# Fitting an antibody around an arginine on a TfoX domain

An arginine on a helix near the N-terminus is the landmark of this site on a bacterial TfoX N-terminal domain-containing protein. The binder was an antibody Fv. All structures and binding effects here are computed estimates that experiments would have to confirm.

Target sequence: MIDPDRIARYERLVASNSNFELKGKNMLFTSVNGYMFSQLNKAGELGIRLSKEDGEEFIKTYQSSLFKSYGAVMRGYVVLPDSMLDNTALAAKFLQKSYEFVLSLPPK

Starting antibody: VH: QVQLQQSGPELVKPGASVKMSCKASGYTFTSYFMGWVKQRTGQGLEWIGEIQPKYGVAYYNEKFKDKATLTADKSSNTAYMQLSSLTSEDSAVYFCARAPKPGTLPMGYWGQGTTVTVSS VL: DIELTQSPASLSASVGETVTITCRASGNIYNSLAWYQQKQGKSPQLLVYKASNLADGVPSRFSGSGSGTQYSLKINSLQPEDFGSYYCQHTYGGPPLTFGGGTKLEIK

The predicted pose of the binder on its target:
Amino acid sequence: MIDPDRIARYERLVASNSNFELKGKNMLFTSVNGYMFSQLNKAGELGIRLSKEDGEEFIKTYQSSLFKSYGAVMRGYVVLPDSMLDNTALAAKFLQKSYEFVLSLPPK
Amino acid sequence: QVQLQQSGPELVKPGASVKMSCKASGYTFTSYFMGWVKQRTGQGLEWIGEIQPKYGVAYYNEKFKDKATLTADKSSNTAYMQLSSLTSEDSAVYFCARAPKPGTLPMGYWGQGTTVTVSS
Amino acid sequence: DIELTQSPASLSASVGETVTITCRASGNIYNSLAWYQQKQGKSPQLLVYKASNLADGVPSRFSGSGSGTQYSLKINSLQPEDFGSYYCQHTYGGPPLTFGGGTKLEIK
């Protein structure tokens, strides 16, 4: 069971942009044009997809780590730290950056 | 049909507290945020805060975080706002409004407003 | 916090005229903008969401447009029932979900 507070914060974060749509039942995520760009895993961690360069810089800058789902590292995803979830405006900027990154990918 | 029925007008003294209600019907109460908005006579709209009734989690405009307390009772489909340490600056109409669920409309349904008058 | 600057603060117009109200955000809000109408003594009513989508029951003479930091509400062929106050609100980045200062639309 994911912590209800984590679900509440993720829902609020996704609501920070009217273009984002929260999807899923048992695993909550966001996607556009067939690309997932964020996910809340079973541990209650929020992962966002970034470019390789941006992901490496994010991990260094915010002392984050690679995101895992179902025990496996998700390529291109980094953990959004708890301190950033408490700063919804900052978290929304990175979720927006993630969204724009996946929009730059070839449409599926 | 969605309805938000707010409690009646309040005449209160400076320094007192008031608690007003917003009873929701016509939709699943726990599926939406409930927002609160202040409007002084002849003035614009100020966003006070919102609550997620499903989780009991509230978010506040910093200006109001020491003034307003938001709660919700899922069993009665009612959201509440308490205003503390009232001054004449708190005299206003207070609206509740159904705030967006992720991917849905912003404040699309509003209560009729509760008038608070702070007088000595 | 994102600030909204709404202009003009007041506007006089005749029935049948076309008017435009603007809302400028202090930062990109990614079309997470709504417009509301409020008639004297009444609750606000949603007109437009996501910058350009008309809410149910809103006449087609209303339209919203814009992107980034610049947004507009246009009212074609004003009717007597259109006079009142208009507010923009952003929903981007989480709390506070700030309103613009309002525009009072009066009959000339």

Numbering is sequential along each chain. Antibody residues are marked heavy or light, and unmarked residues belong to the target.

At the start, heavy F33, E50 and Y59 and light P95 surrounded that arginine, R12, with heavy E50 forming a salt bridge. Heavy Y55 lay along the same helix, while the light chain hydrogen-bonded to the S16–N19 stretch. Each round altered the working design, meaning the best so far.

## Round 1: light P95F

Under light P95F, predicted affinity fell sharply. The CDR-L3 proline had packed against R12, whereas phenylalanine only grazed it. The larger ring probably fitted poorly beside the arginine, and it was discarded.

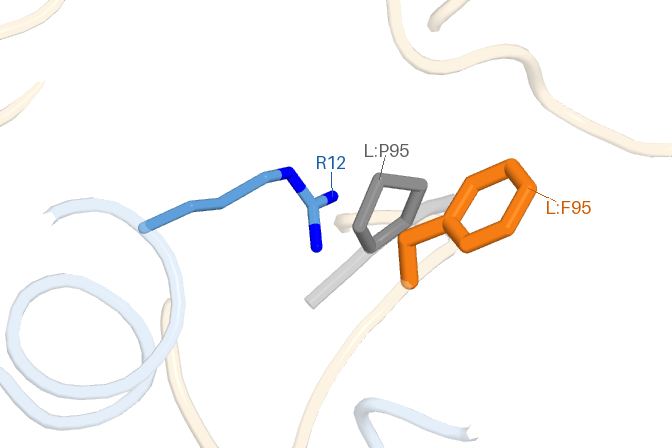
Light P95F beside R12, with the old side chain gray, the new one orange and target residues blue. These views use one predicted model apiece and draw its polar contacts as dashes; only those that persist from model to model count as bonds in the text.

## Round 2: light S32D

Light S32D was predicted to bind on par with the working design. In CDR-L1, aspartate kept serine's hydrogen bonds to S18 but rested against N17 instead of bonding to it. A small polar group seemed sufficient, and serine stayed.

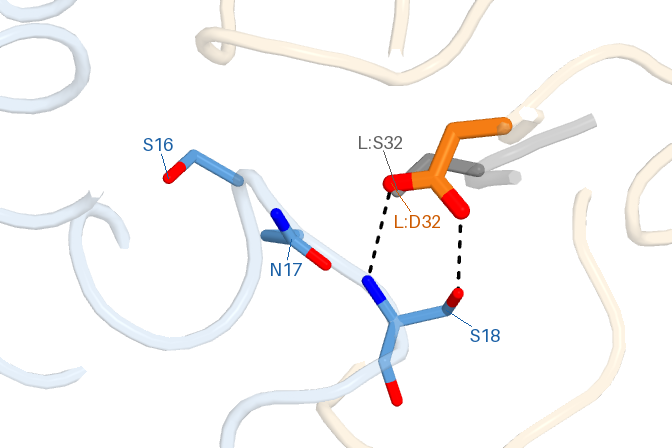
Light S32D with S16, N17 and S18.

## Round 3: light G93F

Taken alone, light G93F was expected to bind less tightly. The CDR-L3 glycine had made backbone hydrogen bonds with S16 and A89. Phenylalanine lost these and packed on A92, while neighboring contacts shifted. Glycine was retained, its lack of a side chain probably allowing the backbones to meet.

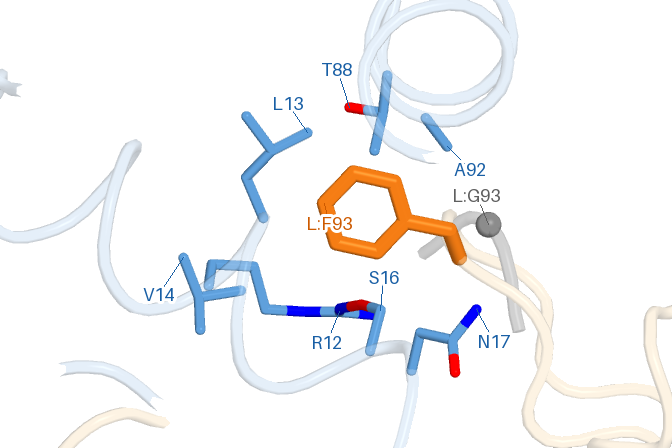
Light G93F with nearby target residues, including R12, S16 and A92.

## Round 4: heavy F33R

The heavy F33R variant's predicted affinity increased greatly, and it became the working design. Both side chains packed on R12 from CDR-H1. Elsewhere, heavy Q52 switched from A8 to a hydrogen bond with E11, heavy L105 settled onto A15 and S16, and heavy P102 left V14.

Like charges usually repel, but arginines can stack their flat ends when an acid is nearby. Heavy E50 may have allowed this, or the gain may have come from the surrounding rearrangement.

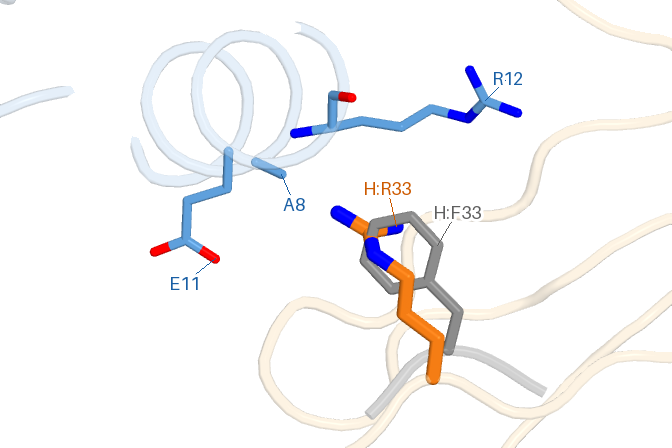
Heavy F33R with A8, E11 and R12.

## Round 5: heavy Y55F, heavy L105F and light G94W

Under heavy Y55F, heavy L105F and light G94W, modelled affinity dropped steeply. Without its hydroxyl, heavy position 55 lost its hydrogen bond and packing with E11. Heavy F105 added contact with R12, and light W94 pressed on R12 and T88. Either the lost bond or crowding could have been responsible, and none was kept.

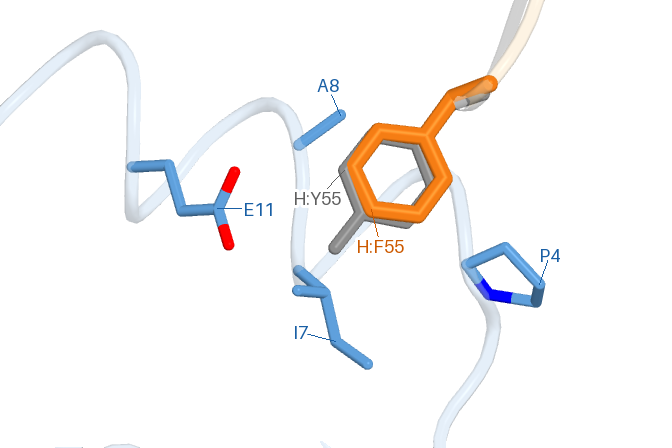
Heavy Y55F with P4, I7, A8 and E11.

## Round 6: heavy Y55K, light Y30H and light L97K

Heavy Y55K, light Y30H and light L97K likely made a much poorer binder and were dropped. No reliable bound arrangement emerged. The set removed tyrosines from the helix and from Q96 and put a positive charge near R12, leaving several possible causes.

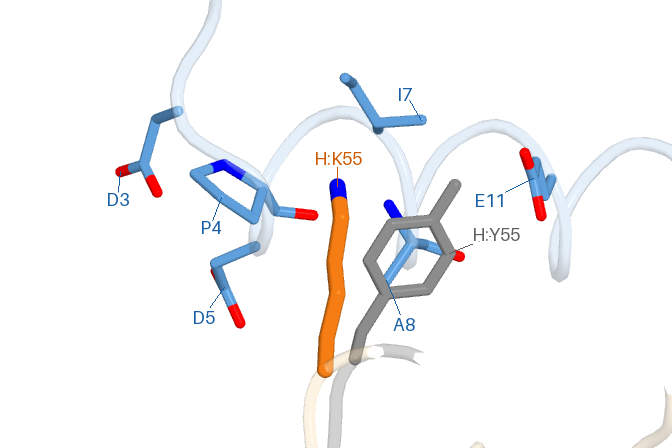
Heavy Y55K laid onto the earlier design's pose, near P4, I7, A8 and E11.

## Round 7: heavy R33F, heavy Q52R and light G94A

Taken together, heavy R33F, heavy Q52R and light G94A were expected to bind far less tightly. Heavy R52 gained a salt bridge to E11, but heavy Y55 lost its hold on that residue. Light A94 packed on T88 and A89. Undoing round 4 plausibly contributed, and the new salt bridge did not rescue the set, which was rejected.

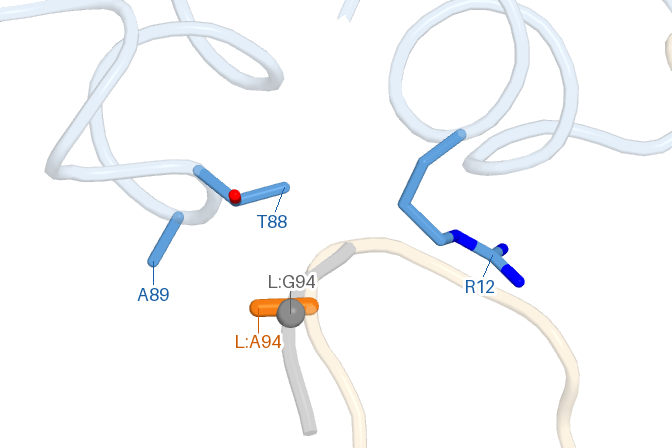
Light G94A with R12, T88 and A89.

## Round 8: light L97R

The light L97R variant's computed affinity decreased greatly, so leucine stayed. It had only brushed R12 from CDR-L3, and the variant could not be placed with confidence. Unlike heavy position 33, this spot may lack the room or geometry for another arginine.

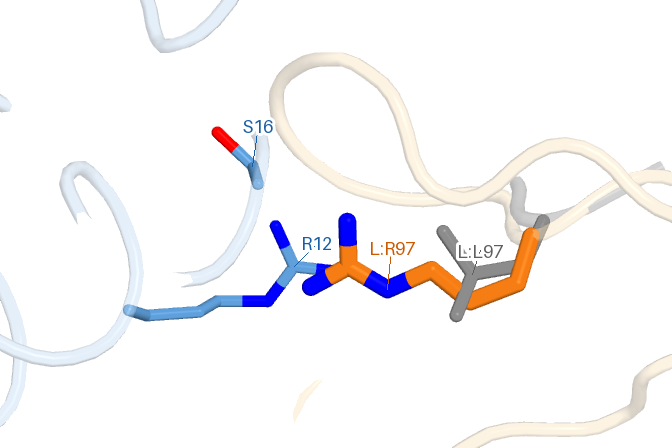
Light L97R laid onto the earlier design's pose, near R12 and S16.

## Round 9: heavy Q52Y, light T91N and light Y92F

Under heavy Q52Y, light T91N and light Y92F, predicted affinity held steady. Heavy Y52 preserved the bond to E11, and light F92 still packed on N17 and A92. Light N91 gained a hydrogen bond to the S16 backbone, while CDR-L1 traded some bonding at S18 for N19. These exchanges may have balanced out, and the set was not adopted.

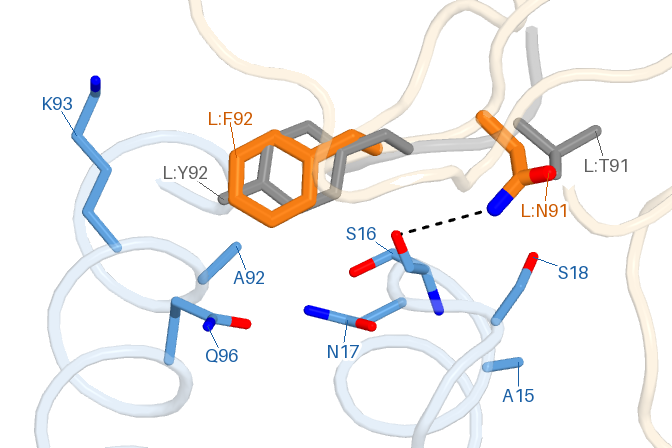
Light Y92F and T91N with nearby target residues, including S16, N17 and A92.

## Round 10: light S32L

Light S32L likely made a much weaker binder, with no dependable model of the complex. Leucine is bulkier than serine and has no polar group to bond with S18. Given that aspartate was tolerated, this loop appeared to favor a small polar partner, and serine remained.

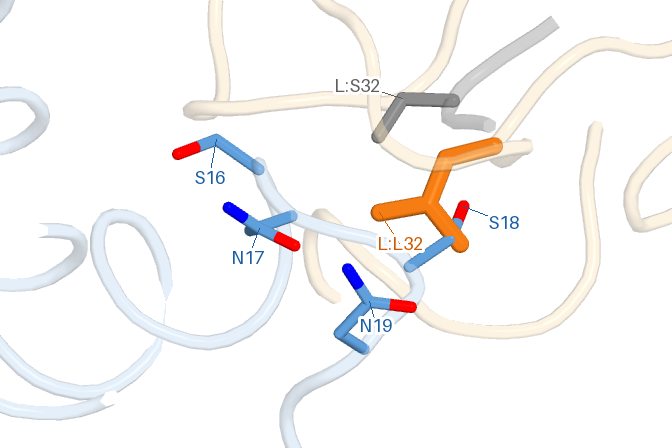
Light S32L laid onto the earlier design's pose, beside S16 through N19.

## Round 11: light P95V

Taken alone, light P95V was expected to bind about as tightly as the working design, and was not kept. Like proline, valine lightly touched R12 and T88, while hydrogen bonds shifted around it. Read alongside round 1, this suggested that compact size mattered more than the proline ring.

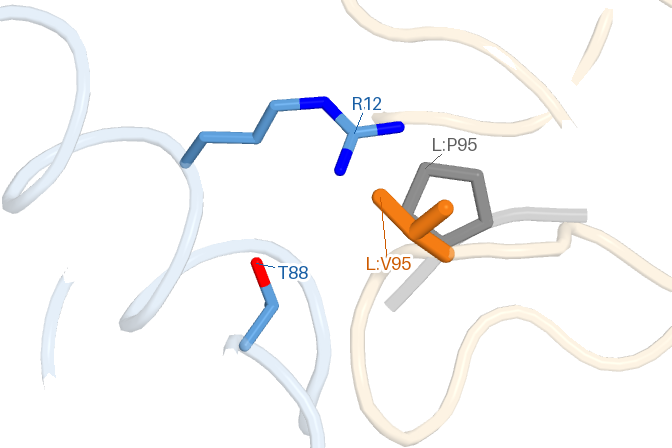
Light P95V with R12 and T88.

## Round 12: heavy Y55D, heavy Y59D and light Y92P

With heavy Y55D, heavy Y59D and light Y92P, predicted affinity decreased greatly, and the set was abandoned. The tyrosines had covered the helix, R12, and N17 and A92, respectively. The variant's placement was uncertain, but lost aromatic packing, an acid near E11 or a distorted CDR-L3 could each have hurt.

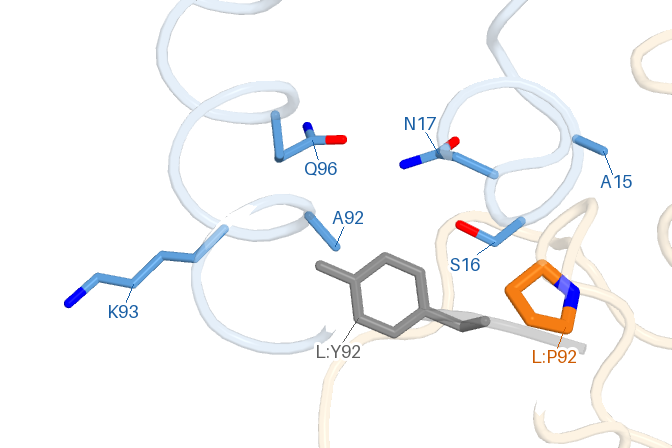
Light Y92P laid onto the earlier design's pose, near S16, N17, A92 and Q96.

## Round 13: heavy V57S, heavy P100D and light I29V

Under heavy V57S, heavy P100D and light I29V, predicted affinity went up, and all were carried forward. In CDR-H2, serine only skimmed A8 where valine had packed. The other positions made no steady target contact before or after. Light Y30 regained a backbone bond to N19, while heavy Q52 and light N31 lost bonds to E11 and S18. These contacts did not explain the gain, and no single replacement could be credited.

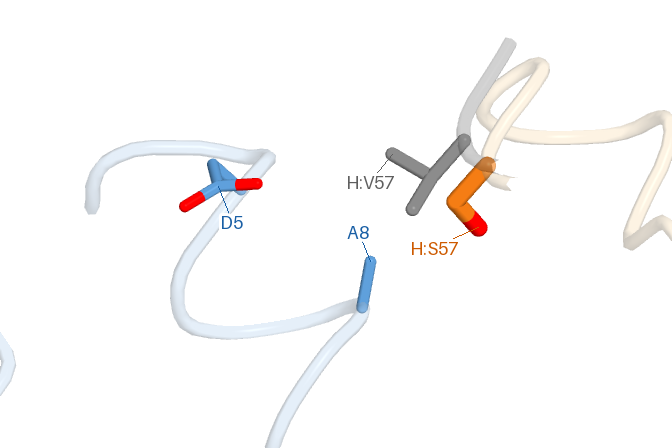
Heavy V57S with D5 and A8.

## Round 14: heavy Y55V, heavy L105Q and light G93L

Heavy Y55V, heavy L105Q and light G93L likely gave a far poorer binder and were discarded. No trustworthy pose was found. The set removed the hydroxyl that bonded to E11, made the CDR-H3 contact with A15 polar, and added bulk where the backbones met at S16. Any of these could have mattered.

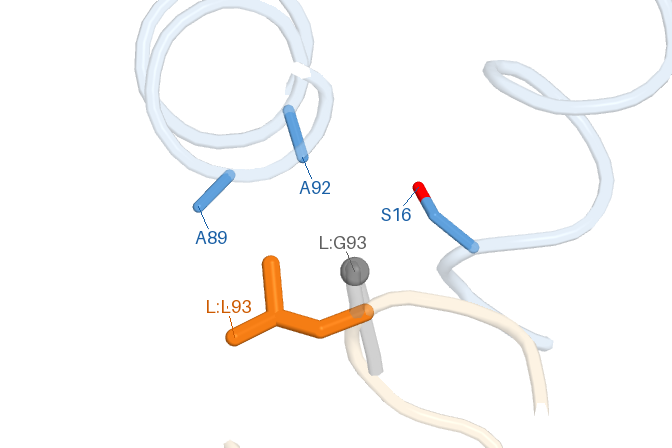
Light G93L with S16, A89 and A92.

## Round 15: heavy S57F

Taken alone, heavy S57F was expected to bind less tightly, so serine stayed. Phenylalanine packed on D5 and A8, more than serine had managed, but heavy Y55 lost contact with I7. The added ring may have nudged that tyrosine out of position.

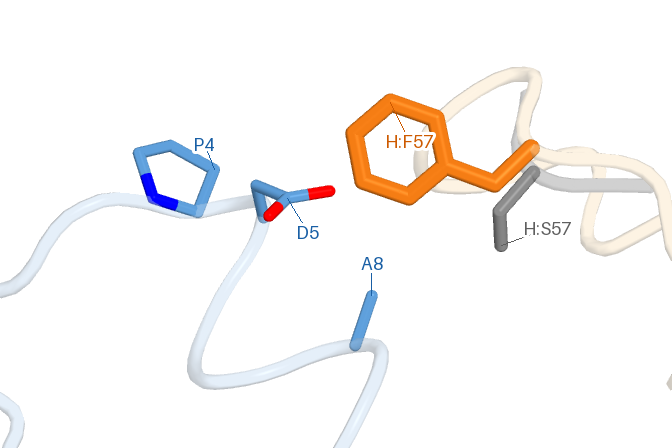
Heavy S57F with P4, D5 and A8.

## Round 16: heavy R33I, light S32Y and light T91P

With heavy R33I, light S32Y and light T91P, computed affinity decreased greatly, and none was retained. The complex could not be modelled reliably. Losing the arginine beside R12, crowding S18 and stiffening CDR-L3 near S16 were all plausible causes.

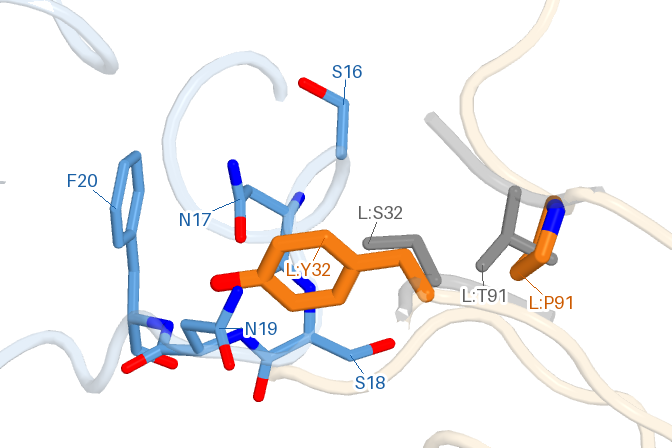
Light S32Y and T91P laid onto the earlier design's pose, beside S16 through F20.

## The final design

The best design came from round 13 and carried heavy F33R, V57S and P100D with light I29V. Its interface was confidently modelled, and its predicted binding was far better than at the start.

Final antibody: VH: QVQLQQSGPELVKPGASVKMSCKASGYTFTSYRMGWVKQRTGQGLEWIGEIQPKYGSAYYNEKFKDKATLTADKSSNTAYMQLSSLTSEDSAVYFCARADKPGTLPMGYWGQGTTVTVSS VL: DIELTQSPASLSASVGETVTITCRASGNVYNSLAWYQQKQGKSPQLLVYKASNLADGVPSRFSGSGSGTQYSLKINSLQPEDFGSYYCQHTYGGPPLTFGGGTKLEIK

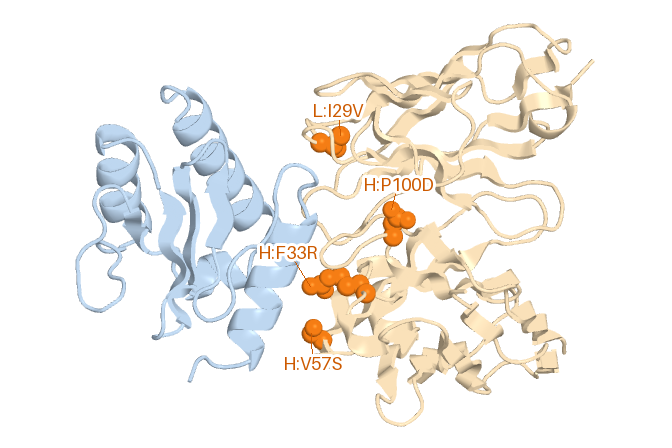
The final complex, with the target pale blue, the binder pale orange and side chains that differ from the start as orange spheres.

## What this target wants

The predictions favor enclosing R12 with a salt bridge from heavy E50, aromatic packing from heavy Y59 and an arginine at heavy 33. Along the helix, they favor heavy Y55 against I7, A8 and E11, and heavy L105 over A15 and S16, although these residues were only ever replaced in combinations.

On the light chain, they favor a small polar residue at 32 for S18 and glycine at 93 for backbone bonding to S16. Light Y30 against N19 and Q96, light K50 against S18 and N19, and an aromatic ring at light 92 against A92 complete the modelled interface.

The predictions argue against large aromatics at heavy 57 and light 93 or 95, a bulky nonpolar residue at light 32, and arginine at light 97.